# Designing a minibinder for a bacterial HMA domain

A phenylalanine jutted from a helix of the target, a bacterial HMA domain-containing protein, with two cysteines close by and an open strand edge alongside.

Target: MSKIKRFFTAMVLIAAVTALSAGEQKTVTVRVDGLACPFCAYGLEKKLKKIEGVEKLEIKINDGLVTLYFREGAKIDKEEIAKKVREAGFTPRELQIEGESKKEIAAMKGQKISLNVKGMSCEGCVSRVKNTLTELDCVHDVQVSLSAEKAEFTCTDERVDQKTFVQAIEALGFKAELSKK

Starting binder, 75 residues: QWEFRFDVEMSREELLENARRYLDPDEYAKFRRMLDNRPKEGPFTLDGREFILYFEEYYENDDGNLVIIFVFREI

Co-folded model of the target and the binder:
Amino acid sequence: MSKIKRFFTAMVLIAAVTALSAGEQKTVTVRVDGLACPFCAYGLEKKLKKIEGVEKLEIKINDGLVTLYFREGAKIDKEEIAKKVREAGFTPRELQIEGESKKEIAAMKGQKISLNVKGMSCEGCVSRVKNTLTELDCVHDVQVSLSAEKAEFTCTDERVDQKTFVQAIEALGFKAELSKK
Amino acid sequence: QWEFRFDVEMSREELLENARRYLDPDEYAKFRRMLDNRPKEGPFTLDGREFILYFEEYYENDDGNLVIIFVFREI
Repeated sequence: MSKIKRFFTAMVLIAAVTALSAGEQKTVTVRVDGLACPFCAYGLEKKLKKIEGVEKLEIKINDGLVTLYFREGAKIDKEEIAKKVREAGFTPRELQIEGESKKEIAAMKGQKISLNVKGMSCEGCVSRVKNTLTELDCVHDVQVSLSAEKAEFTCTDERVDQKTFVQAIEALGFKAELSKK
Repeated sequence: QWEFRFDVEMSREELLENARRYLDPDEYAKFRRMLDNRPKEGPFTLDGREFILYFEEYYENDDGNLVIIFVFREI
């Protein structure tokens, strides 16, 4: 009894942490024009409830933002969501699948990049390096340390030559090179 | 167990006008009492569906607007 309970508890905790951290429960956010009042948004709830796999809805009236929470493993059809929004009498705009984006990044095996950066003398220098790296499409989780003289980040596009990061920092006037492990 | 929620930031007058426009008279009267009395939770019928309604947030901001999160949990 106790050994079995401990195994199940550990498995549940690991799965829950993975789901929360990896975004296994997928959420979809959609910008919706015409959301001006709470009870008119009820018509939207009636349509969106019918979508297979939706477990919860959040409607931020003042932001024009609808969030659909799907159960794990549900199939998400962006066009069906947009159609339901139109059937409720609203105009759907931007639609984003948040959990899927994080999962795709993990599946692409983002490269962790570490650069030695010389010449940063102040927090303004650190900010310029961070901003320059963050503007690159593949770059996430940028950490720049003045005291360690390092910039670390993840790049999710394996096609990008790592020298690109070195060149971007050198264009700022600093000396940069790829770190050894 | 189906649940939906919506949040608002609007004056009491705007919220009640929206409620009056879209709710039938009995629904509106119940909603108004719940808004004013702020019970922990209460039964609420909407469009023939039965819910438990409660408020996760409920305060007035500096502009005089109510900031409320309504949660409808279907029974």

That phenylalanine, target F39, sat among binder residues N18, A19, Y22, L23 and F31, while the binder's first strand paired with the target's strand. Each trial altered the best design so far, called the template. All structures and binding effects here were computed rather than measured, and may be mistaken.

Trial 1. F4->H changed a first-strand residue that lay against target Y42 and E45. The predicted effect on binding was severely detrimental. No reliable pose emerged, perhaps because histidine was too polar to replace phenylalanine against the tyrosine ring.

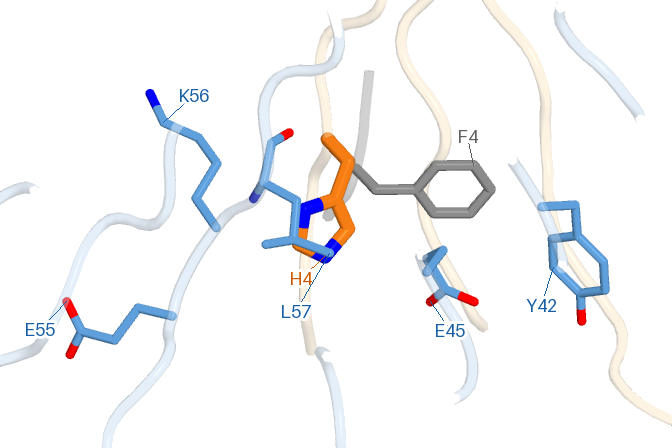
F4->H overlaid on the template's pose, with the old side chain gray, the new one orange and target residues, including Y42 and E45, blue. The close-ups each come from a single predicted structure, whose polar contacts are dashed; the text goes by what most predictions agree on, which may be fewer bonds.

Trial 2. W2->Y replaced a loop residue that hydrogen-bonded to target E45 and touched K49 and V54 through L57. Carrying it, the binder was predicted to attach more firmly, and it became the template. Tyrosine kept the hydrogen bond but left V54 and K56. Binder E3 gained a backbone bond to target E55, so the smaller ring may have let the strands pair further.

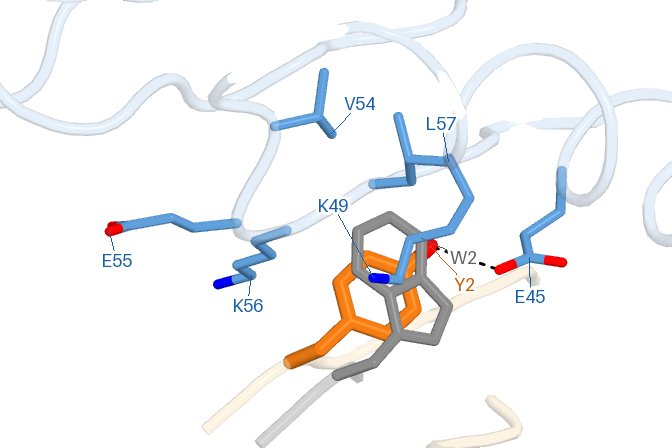
W2->Y beside target E45, K49 and V54 through L57.

Trial 3. E3->I and F6->Y changed the first strand, where E3 paired with target E55 and L57, and F6 touched P38, F39 and I59. Predicted binding went down. I3 preserved its predecessor's contacts, but Y6 traded P38 and F39 for Y42, and binder N18 lost its hydrogen bond to F39. The added hydroxyl may have suited this nonpolar spot poorly.

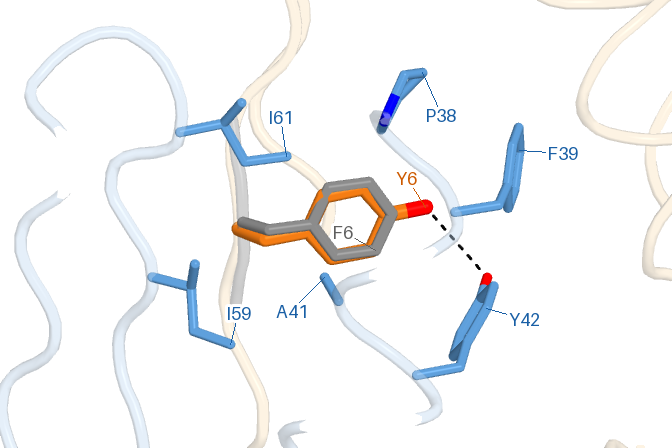
F6->Y among target P38, F39, Y42 and I59.

Trial 4. D7->S came with E60->K. Binder D7 bonded to the backbone of target I59 and I61 and touched K60, while binder E60, on the third strand, had no steady contact. The modelled complex formed more readily, and both changes were kept. S7 paired backbone to backbone with both isoleucines, and binder V8 reached I61. Better strand pairing was a plausible cause, though neither change was tested alone.

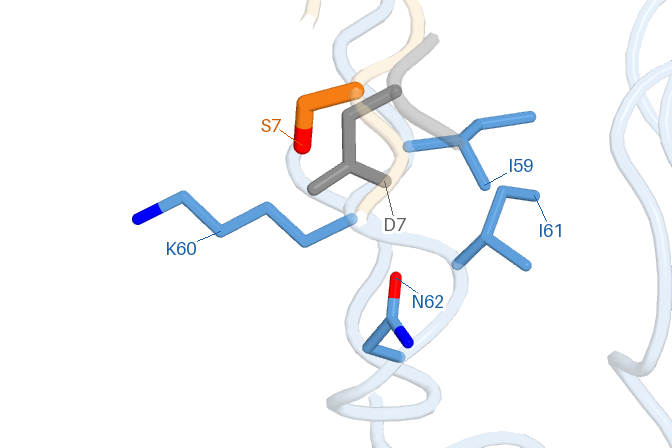
D7->S beside target I59, K60, I61 and N62.

Trial 5. N18->I changed a first-helix residue resting on target C37 and P38. Predicted binding weakened sharply. Isoleucine kept both contacts, but binder F6 lost target F39 and binder M10 lost P38. A branched, nonpolar side chain may have disturbed the surrounding packing.

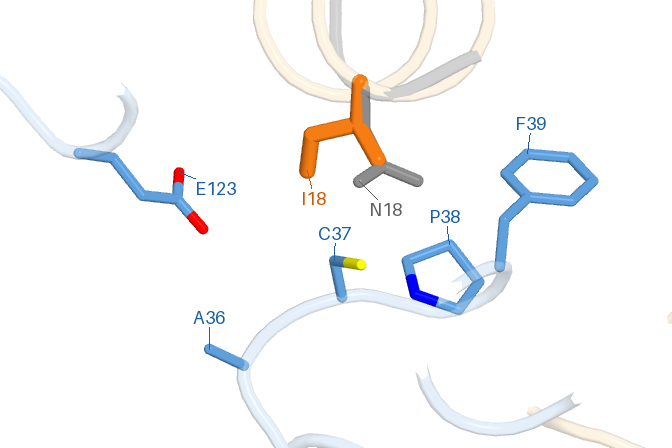
N18->I near target C37, P38 and F39, with the old binder overlaid on the new pose.

Trial 6. R5->V removed a first-strand charge near target K56, and D47->Y replaced a loop residue that touched target Y42 and formed a salt bridge with K46. Against the template, predicted binding was about equivalent, and neither was kept. V5 preserved the strand pairing, and Y47 still touched Y42. Relieving a repulsion may have offset losing an attraction.

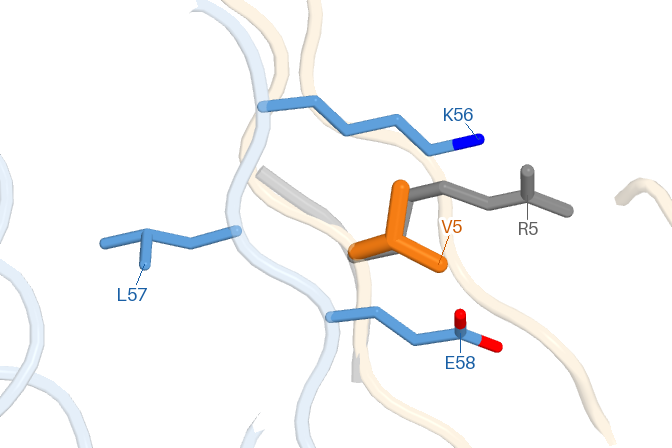
R5->V beside target K56, L57 and E58.

Trial 7. E3->Y and D47->M removed two acidic side chains, which had met target K56 and K46 respectively. The computed effect on binding was strongly detrimental. With no dependable pose, the cause was unclear, although trial 6 suggested that losing the salt bridge was not the whole explanation.

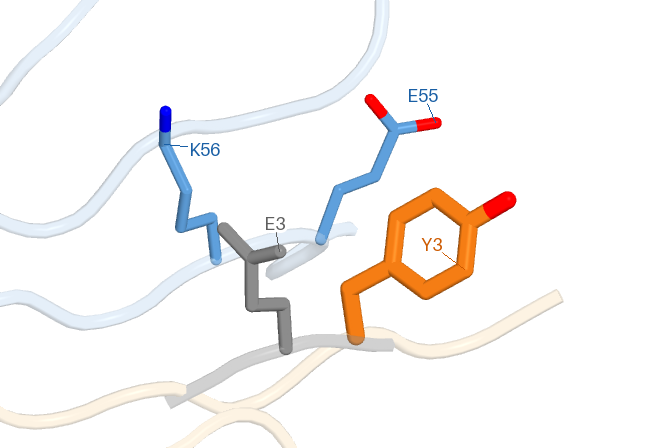
E3->Y overlaid on the template's pose, near target E55 and K56.

Trial 8. N18->F and A19->L enlarged two helix residues, the first touching target C37 and P38, the second F39. The binder was expected to attach less firmly. F18 held its contacts, but L19 had no steady partner, and binder Y22 lost target C40. This helix face probably had little room for bulk.

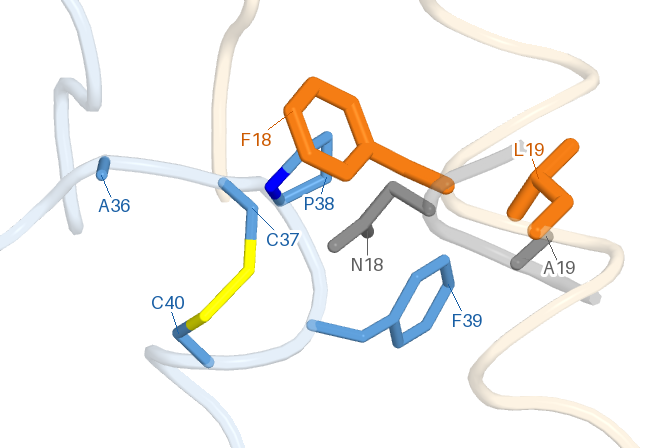
N18->F and A19->L facing target A36 through C40.

Trial 9. L23->Y, in a loop, and F31->I, in the second helix, changed two residues that pressed against target F39. Predicted binding fell steeply. No trustworthy pose remained. Enlarging one wall of the pocket while shrinking another may have spoiled its fit around the ring.

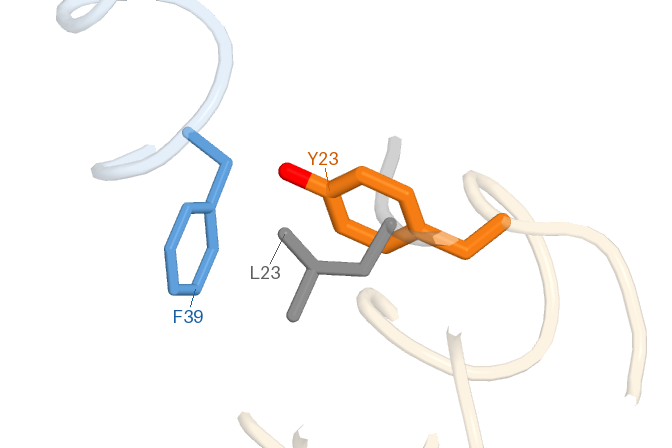
L23->Y overlaid on the template's pose, near target F39.

Trial 10. F31->Y added a hydroxyl beside target F39, and L46->V shortened a second-strand residue lying on target Y42. The modelled complex formed far less readily. Its arrangement was uncertain, so a buried polar group, valine's shorter reach or both could have been responsible.

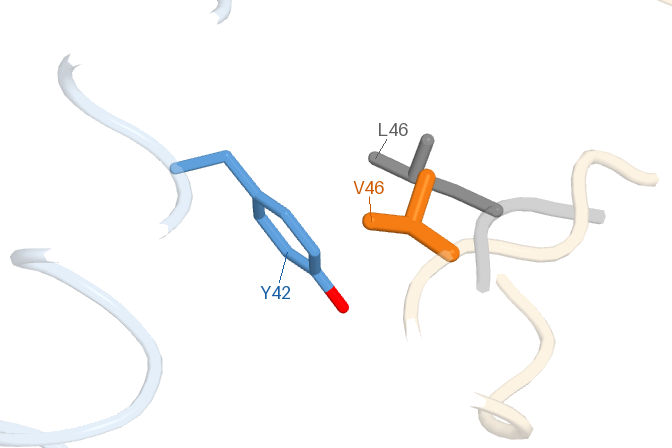
L46->V overlaid on the template's pose, near target Y42.

Trial 11. E9->S changed a first-strand residue whose backbone bonded to target N62. Predicted binding held roughly steady, and the template stayed. Serine made the same bond, which suggested that the side chain mattered little.

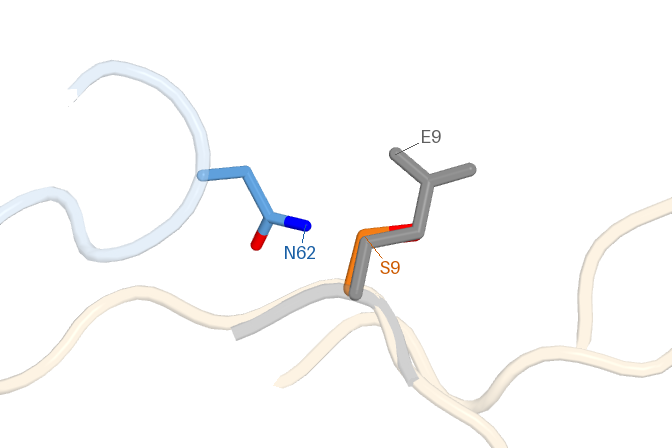
E9->S beside target N62.

Trial 12. L23->M and L46->V replaced the leucines touching target F39 and Y42. Against the template, predicted binding was much weaker. Both contacts survived, but Y42 lost its packing with binder D47 and its hydrogen bond with binder R49. Valine may have unsettled that cluster, though neither trial containing it isolated it.

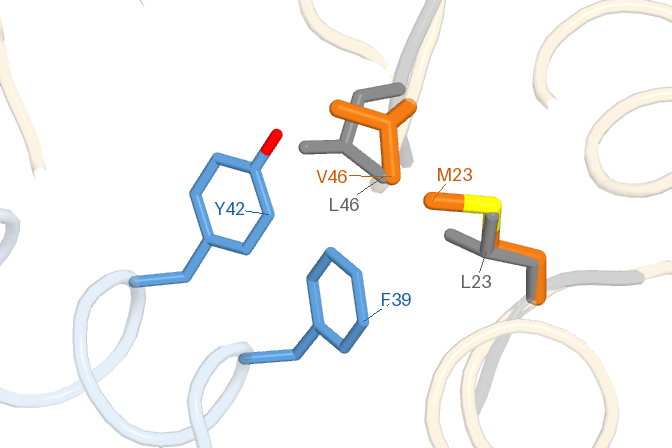
L46->V and L23->M near target Y42 and F39, with the old binder overlaid on the new pose.

Trial 13. Y2->W restored tryptophan where tyrosine touched target E45, K49, E55 and L57, and F6->I replaced the ring against P38, F39 and I59. The predicted effect on binding was favorable, and both entered the template. W2 regained V54 and K56, while I6 sat on P38 and I61. Binder F4 reached target L57 and binder F44 reached F39, although E3 lost its strand pairing. Since tyrosine had earlier beaten tryptophan, the gain plausibly came from isoleucine's compact fit or from the combination.

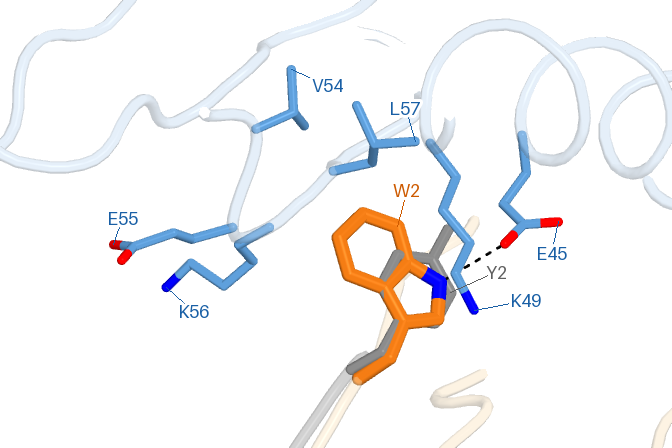
Y2->W near target E45, K49 and V54 through L57, with the old binder overlaid on the new pose.

Trial 14. S7->I changed a strand residue touching target K60, and L23->A trimmed a contact with target F39. The binder was predicted to attach less firmly. I7 kept the strand pairing and added target E58, but the pose shifted, and binder positions 19, 22 and 23 all lost F39. Alanine was probably too small to complete the pocket.

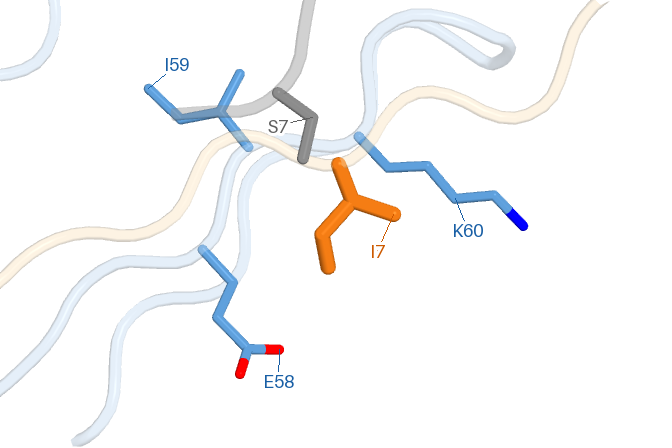
S7->I beside target E58, I59 and K60.

Trial 15. E17->R changed a first-helix residue with no steady target contact, and L46->M changed the leucine on target Y42. Predicted binding stayed about the same, so neither was kept. M46 touched both Y42 and F39 while binder F44 lost F39, possibly an even exchange.

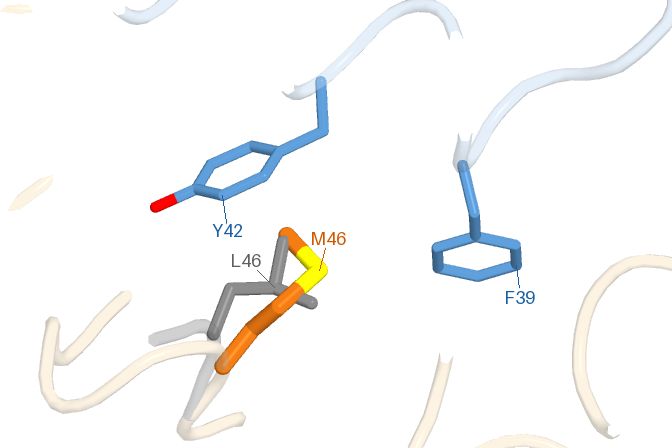
L46->M beside target F39 and Y42.

The best design came from trial 13 and was predicted to bind far better than the start. It carried F6->I, D7->S and E60->K, with position 2 back at tryptophan.

Final binder: QWEFRISVEMSREELLENARRYLDPDEYAKFRRMLDNRPKEGPFTLDGREFILYFEEYYKNDDGNLVIIFVFREI

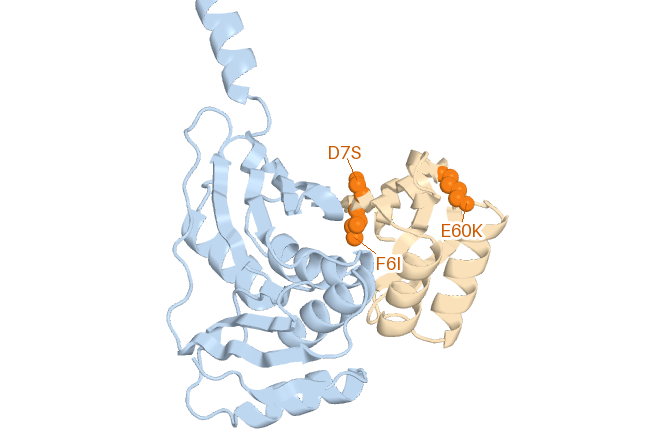
The final complex, with the target pale blue, the binder pale orange and side chains differing from the start as orange spheres.

The predictions favored a binder strand paired with target L57, I59 and I61. Along it, they preferred a hydrogen-bonding aromatic at position 2, phenylalanine at 4, a compact nonpolar residue at 6 and serine at 7, although those last two arrived alongside other changes. They also favored a nonpolar pocket for target F39, built from binder A19, Y22, L23, F31 and F44, with binder F4, L46 and R49 holding target Y42.

The changes to avoid were histidine at binder position 4 and bulky nonpolar replacements for N18. Paired changes also cast suspicion on hydroxyls at 6 or 31, valine at 46 and substitutes for L23. Against this target, the fit around its two aromatic rings appeared to matter more than simply adding hydrophobic bulk.